# Redesigning a minibinder for a Flavonifractor rubrerythrin-domain protein

The target is a rubrerythrin diiron-binding domain-containing protein from Flavonifractor.

Target sequence: MQSNPNSTPSCEEAALPQVWESPLPSSMPRSAPPSTSAHVTVQGREVHDVPYLGSGSAGYAPTLQEMIEEELHDHRLYQLLSRRVPAGAGPTLAAMSADELRHARRLSTALFLITGVRYWPSVKAVPVTGAWPAALRNAFAEEQQGAAHYLSAAGEATDPALKALWEELAGDEAGHAQRLREILERF

Starting binder: MASFLQFVKDIVPSVDDVEDLLKDFEKILAFMDEHDDDDTPKHRKFLEEFYRELLKYREELEQ

In silico complex, binder last:
């Protein structure tokens, strides 16, 4: 007697690298106990995975929350650095700060469409230590890592809308790295 | 549903930022048109309702 549970697909979930292991945000939506399905009439059994920022992408929620936190951190970082760099570079960093806030809004909207969770965490203090050239070199490395992270996530994404969003954000992060390099070469 | 618009108003203060979100929704709807798959009509209606609320919010901001 052979029984193959055709079951479950178990791809290894592609666990993203834990390089940005941040603490879980503590949002407290009431966790109402799940109602028993006995009240779900009929049908719709297979609530199937809805694509295009729907329930099929719910597995990306922790990654999206971490990305939102990182973008908000970088928004604050560039806001602070824009006041510490030479005056000719300040506007570029302020524009990059605004870009990071835009990224956070787009990611947070995607998370809301997928899960219904309204996620907009407070930004913790962002220490900026040392002189601005060292801070910008560090930010340059982080932007390159961020671009690679978004490209890797996009390469593994099964949701086409999320893939496209992450590809666009990867391009923006690479553009930020280029601007930081240019500032460091000129000043 | 009403909570979406309030969330957006809390984090999206300007016309330009609303335009970014509108473009994201337009891309999603275009993906759905191009890949006219299965079981998405309820989700499409959901997205279209959000898109209409964003259009209304943009109009409010432009006044």
């Amino acid at each position: 007697m052979q029984s193959n549970p055709n079951s479950t697909p178990s791809c290894e979930e592609a666990a993203l690298p834990q390089v940005w292991e941040s603490p879980l945000p503590s949002s407290m939506p009431r966790s109402a106990p799940p109602s028993t399905s006995a009240h779900v009439t009929v049908q719709g059994r297979e609530v199937h995975d809805v694509p295009y920022l729907g329930s099929g992408s719910a597995g990306y929620a922790p990654t999206l929350q971490e990305m939102i936190e990182e973008e908000l951190h970088d928004h604050r970082l560039y806001q602070l650095l824009s006041r510490r760099v030479p005056a000719g570079a300040g506007p570029t960093l302020a524009a990059m700060s605004a870009d990071e806030l835009r990224h956070a809004r787009r990611l947070s909207t995607a998370l809301f469409l997928i899960t219904g969770v309204r996620y907009w965490p407070s930004v913790k203090a962002v220490p900026v230590t040392g002189a601005w050239p060292a801070a910008l070199r560090n930010a340059f490395a982080e932007e390159q890592q961020g671009a690679a992270h978004y490209l890797s996530a996009a390469g593994e994404a099964t949701d086409p809308a999320l893939k496209a969003l992450w590809e666009e954000l990867a391009g923006d992060e690479a553009g930020h790295a280029q601007r930081l390099r240019e500032i460091l070469e000129r000043f | 549903m009403a909570s979406f618009l309030q969330f957006v108003k809390d984090i999206v203060p300007s016309v330009d930022d609303v335009e970014d979100l509108l473009k994201d929704f337009e891309k999603i709807l275009a993906f759905m048109d191009e890949h006219d798959d299965d079981d998405t009509p309820k989700h499409r209606k959901f997205l279209e309702e959000f898109y209409r609320e964003l259009l209304k919010y943009r109009e409010e901001l432009e006044q």

Every structure and outcome here is a computational prediction, not a laboratory measurement.

## The binder's first two helices

Is F7→D/V12→E/D24→E/H43→V a good idea or a bad idea for binding?

Prediction: a bad idea, with binding expected to drop sharply. In the starting binder, F7 rests against target S108, F112 and R118, V12 touches target R105, D24 pairs with target R106, and H43 hydrogen-bonds to the target backbone at P51 and Y52. The variant cannot be placed reliably on the target, so the starting design remains the current lead.

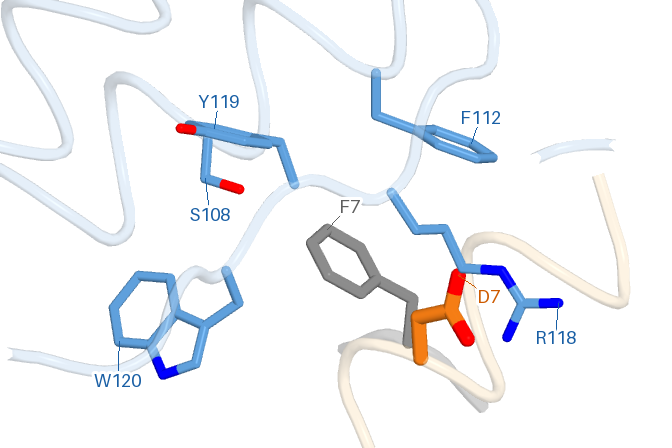
F7→D laid onto the earlier pose near target S108, F112 and R118, with the old side chain gray, the new one orange and target residues blue. The close-ups each come from a single predicted structure, whose polar contacts are dashed; a bond that most other predictions lack is treated as absent in the text.

Does F7→R/D17→N/I28→F/F31→W improve or worsen binding?

Prediction: it worsens it greatly. The substitutions put a charge in place of the F7 ring, neutralize the partner of target R105, and enlarge two helix 2 side chains facing target L53 and A161. Lost attraction and crowding are both plausible, but no dependable pose emerges to tell them apart.

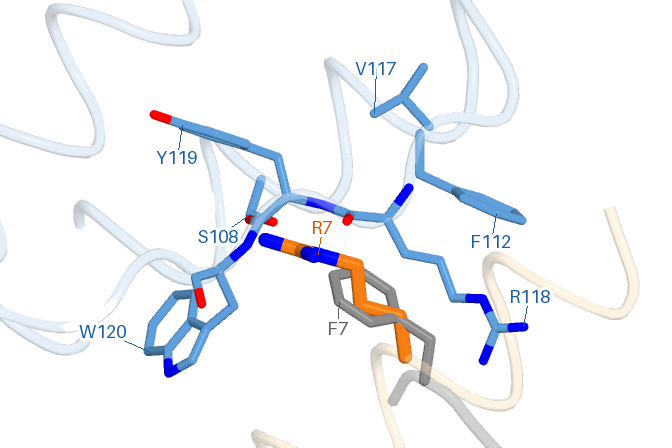
F7→R overlaid on the earlier pose beside target F112, R118 and W120.

What's the binding verdict on F25→I/I28→A?

Prediction: favorable, with much stronger modelled binding. Both helix 2 side chains shrink. Position 25 loses its contact with target L113, while position 28 keeps target L53 and lets go of A161. The binder shifts, adding contacts from its F7, V8 and F50 to target W120, F112 and T109, respectively, and separating its K27 from the similarly charged target R106. Less bulk may allow a better overall fit, though neither substitution is tested alone. This variant becomes the current lead.

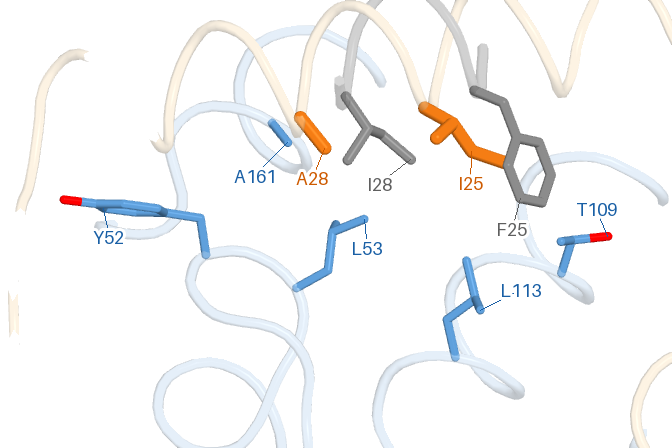
F25→I/I28→A with target Y52, L53, L113 and A161.

## Around target R105 and F112

Is I11→V/T40→S affinity-enhancing, affinity-reducing or neutral?

Prediction: strongly affinity-reducing. In the current lead, I11 on helix 1 leans on target W120 and makes a backbone hydrogen bond to target R105, while loop residue T40 has no lasting partner. That casts suspicion on the shorter side chain at 11, but there is no trustworthy pose to confirm it.

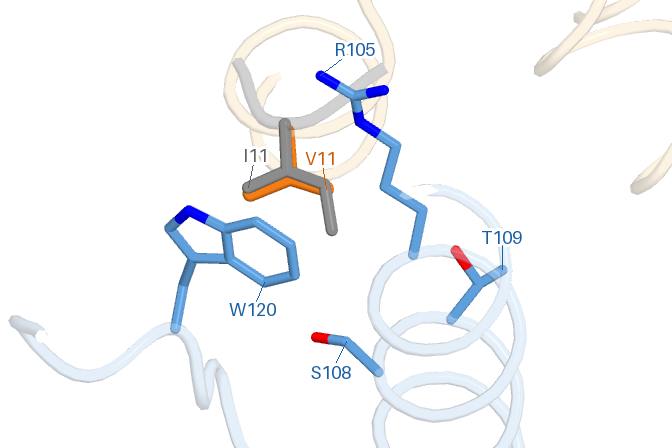
I11→V superimposed on the earlier pose near target R105, S108 and W120.

Would V12→H/D17→I make the binder better?

Prediction: probably not, as it looks far worse. Binder V12, in the first connecting loop, and D17, on helix 2, both lie against target R105. Isoleucine cannot reproduce the D17 salt bridge, and histidine may fit poorly where valine sits. The variant's placement is too uncertain to check either idea.

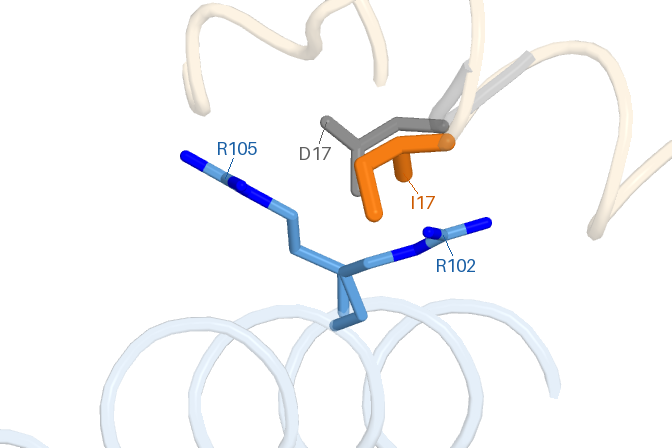
D17→I laid onto the earlier pose beside target R102 and R105.

Should we expect F4→Q/F7→S/V8→T/K42→A to boost binding?

Prediction: no, expect a steep decline. Binder F4, F7 and V8 all meet target F112, whereas K42 on helix 3 has no regular contact. Turning all three helix 1 residues polar probably dismantles a hydrophobic patch, and no convincing complex is found.

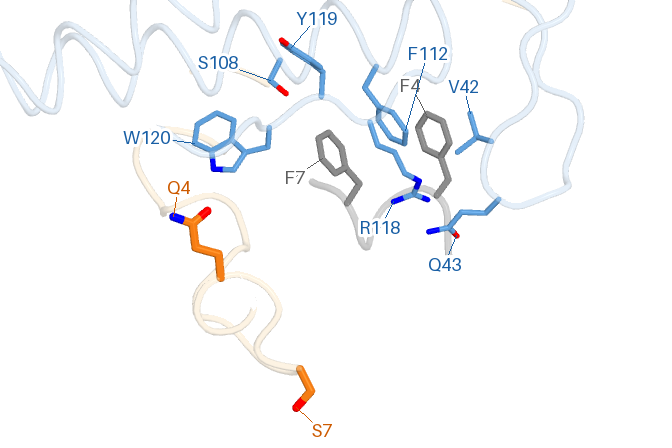
F4→Q/F7→S overlaid on the earlier pose near target F112, R118 and W120.

## The target's Y52 loop and T109 helix

Good idea or bad idea: F31→Y/D38→P/K42→M/F50→N?

Prediction: a good idea, as computed affinity rises. On helix 2, Y31 keeps the old ring's contacts with target P160, A161 and A164 and adds target Y52. Binder positions 38 and 42 have no steady partner before or after. On helix 3, N50 only grazes target L113, where F50 meets both T109 and L113.

The pose also shifts, giving binder D10 a salt bridge to target R118 and moving binder D24 away from the like charge of target E168. Better charge pairing and the added ring contact may both help, but no substitution earns the credit alone. All four are carried into the current lead.

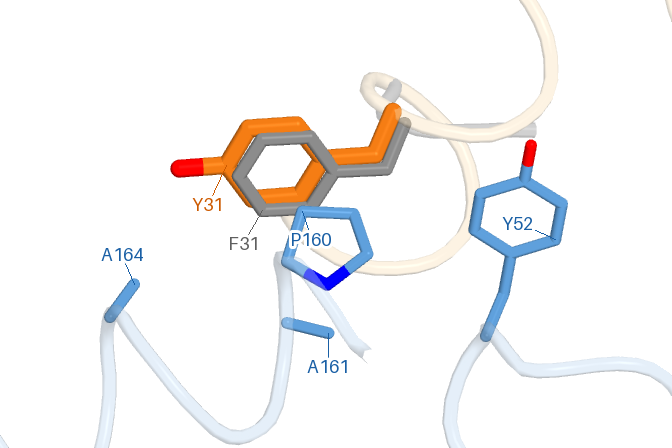
F31→Y among target Y52, P160, A161 and A164, with the old binder laid onto the new pose.

Will F4→N/I11→V improve binding or worsen it?

Prediction: it worsens it substantially. Binder F4 covers target T109, F112 and L113, while N4 hydrogen-bonds to target R118 instead. Binder V11 touches target S108 and W120 but lacks the backbone bond to R105. The binder adopts a different pose, whose new contacts apparently fail to repay those lost.

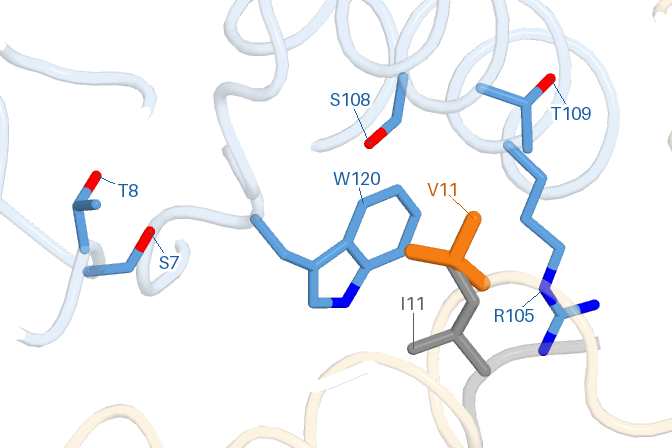
I11→V with target R105, S108, T109 and W120.

What's the verdict on I11→V/V12→I/Y31→F/T40→S?

Prediction: unfavorable, with far weaker binding expected. Binder positions 11, 12 and 31 keep all their partners. T40, which now reaches target V50 and Y52, retains only V50 as serine, and the binder even gains contacts through D37 and H43. The contacts do not explain so large a loss.

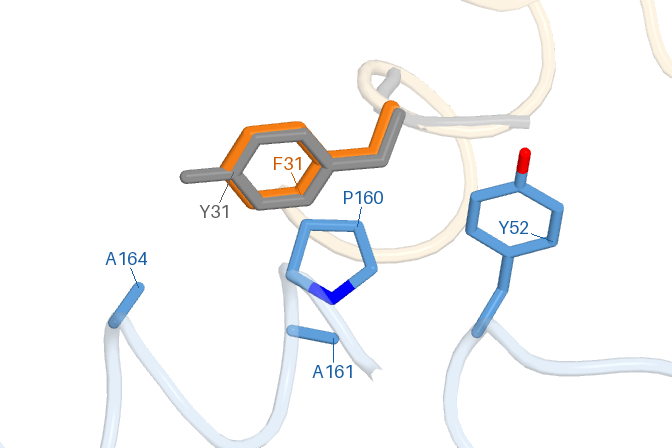
Y31→F beside target Y52, P160, A161 and A164.

How does V8→A/D39→S classify: affinity-enhancing, affinity-reducing or neutral?

Prediction: affinity-reducing, by a wide margin. Binder V8 only brushes target T109, and alanine loses even that. Loop residue D39 rests on target H48, whereas serine just skims target E46, V47 and V50. The damage may be partly indirect, since the pose shifts and binder F4 and F7 lose target L113 and S108, respectively.

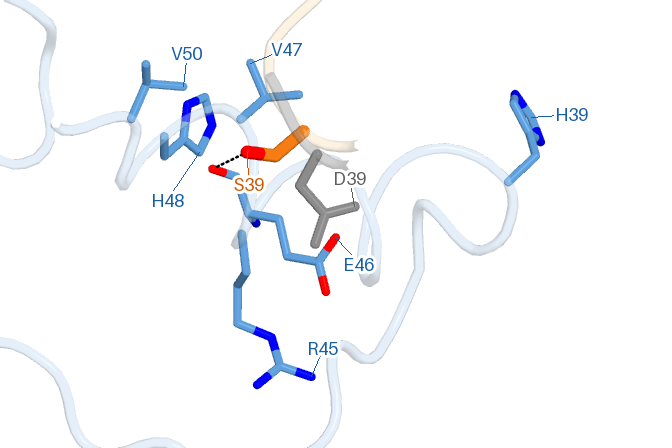
D39→S near target E46, V47, H48 and V50.

## Facing target R106, L113 and E168

Would D10→E/L21→Q/P38→L/F46→Y make a better binder?

Prediction: probably not, as it looks about the same. Binder E10 preserves the salt bridge to target R118, and Q21 on helix 2 trades contact with target R106 for a hydrogen bond to T109. Binder L38 picks up target P51 and Y52, while Y46 on helix 3 keeps target L113 but loses W20. Gains and losses may cancel, and the current lead stays.

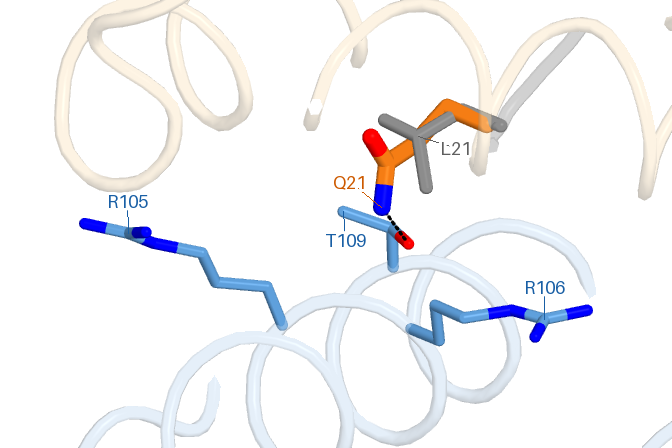
L21→Q with target R105, R106 and T109.

Is K27→Q/F46→M likely to boost binding?

Prediction: no, expect little change. Binder Q27 gives up the salt bridge to target E168, and M46 only grazes target L113, where F46 sits against both W20 and L113. Neither original interaction seems essential. The variant is not kept.

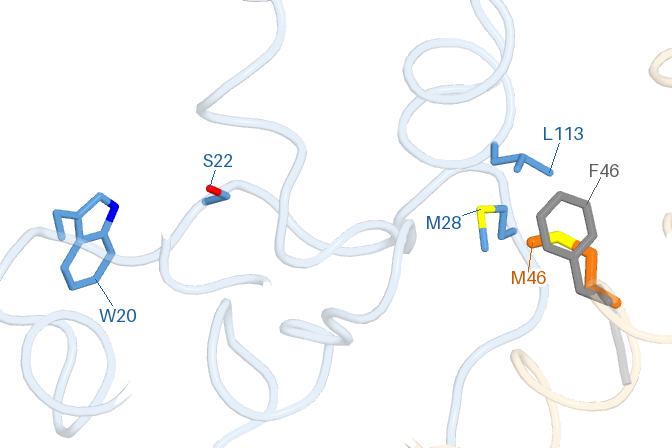
F46→M near target W20 and L113.

## The target loops bearing W120 and V50

Is I11→Y/T40→I a good idea or a bad one?

Prediction: a bad one, with a large fall in expected binding. Tyrosine brings a bulky ring to the spot beside target R105 and W120, and isoleucine removes a hydroxyl next to target V50 and Y52. Crowding is possible, but the variant has no reliable pose to show it.

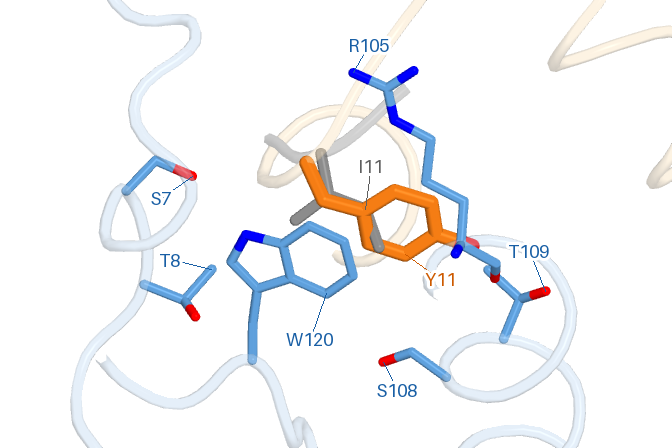
I11→Y superimposed on the earlier pose beside target R105, S108 and W120.

Does binding improve or worsen with F4→R/F7→M/L21→F/E49→R?

Prediction: neither, as it looks roughly neutral. Binder R4 keeps only target F112, and M7 replaces the old ring's packing with a backbone hydrogen bond to target R118. Binder F21 meets target T109 and L113 in place of R106 and T109, while position 49 stays out of contact. New packing by binder V8 and I11 in the shifted pose may offset the losses. The current lead is unchanged.

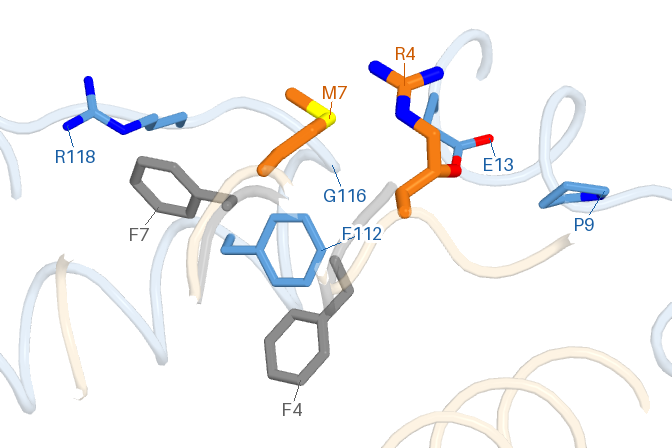
F4→R/F7→M near target F112, G116 and R118, with the old binder laid onto the new pose.

What's the binding verdict on A2→I/P13→W/D17→Q/H43→V?

Prediction: unfavorable, with much weaker computed binding. Binder I2 gains target R118, but W13 scarcely reaches target R105, which P13 rests against, and Q17 touches that arginine without a salt bridge. Binder V43 keeps target V50 but loses G54 and the histidine's hydrogen bonds to the backbone of target Y52 and L53. The missing polar interactions are a likely cause, though their separate costs are unknown.

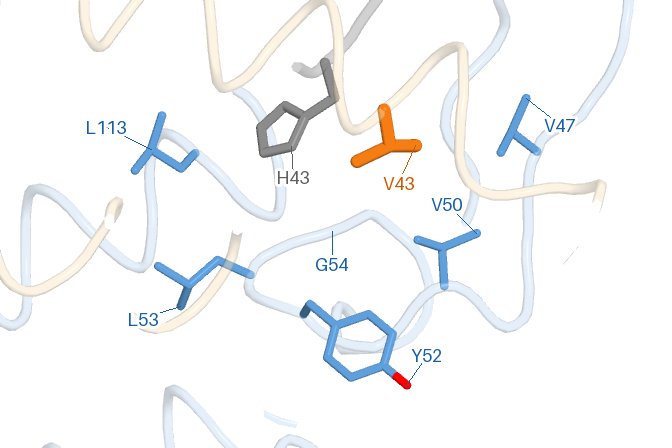
H43→V beside target V50, Y52, L53 and G54.

## The whole interface

The best design carries F25→I/I28→A/F31→Y/D38→P/K42→M/F50→N and is predicted to bind far better than the start.

Final binder: MASFLQFVKDIVPSVDDVEDLLKDIEKALAYMDEHDDPDTPMHRKFLEENYRELLKYREELEQ

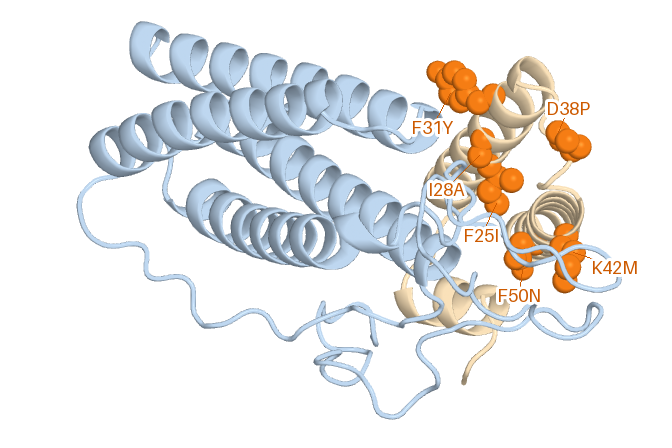
The final complex, with the target pale blue, the binder pale orange and side chains that differ from the start as orange spheres.

Every variant combines substitutions, so lessons about single positions are inferences. The predictions favor a binder that surrounds target R105 with I11, V12, P13 and an acidic D17. Every variant altering one of these fares much worse. Further acids at binder positions 10, 20 and 24 complement target R118, R102 and R106.

Around target F112, the predictions favor large side chains with nonpolar surface at binder positions 4 and 7. Phenylalanines serve in the best design, and R4 with M7 is tolerated in one combination. Around target Y52, they favor a small residue at binder position 28 together with isoleucine at 25, tyrosine at 31, threonine at 40, and a histidine at 43 that bonds to the target backbone. Binder positions 21, 27, 38 and 46 appear more forgiving.

The predictions argue against neutralizing binder D17, resizing I11, replacing H43 with valine, shrinking V8 and D39 together, or placing an amide at position 4 or a charged or small polar residue at position 7.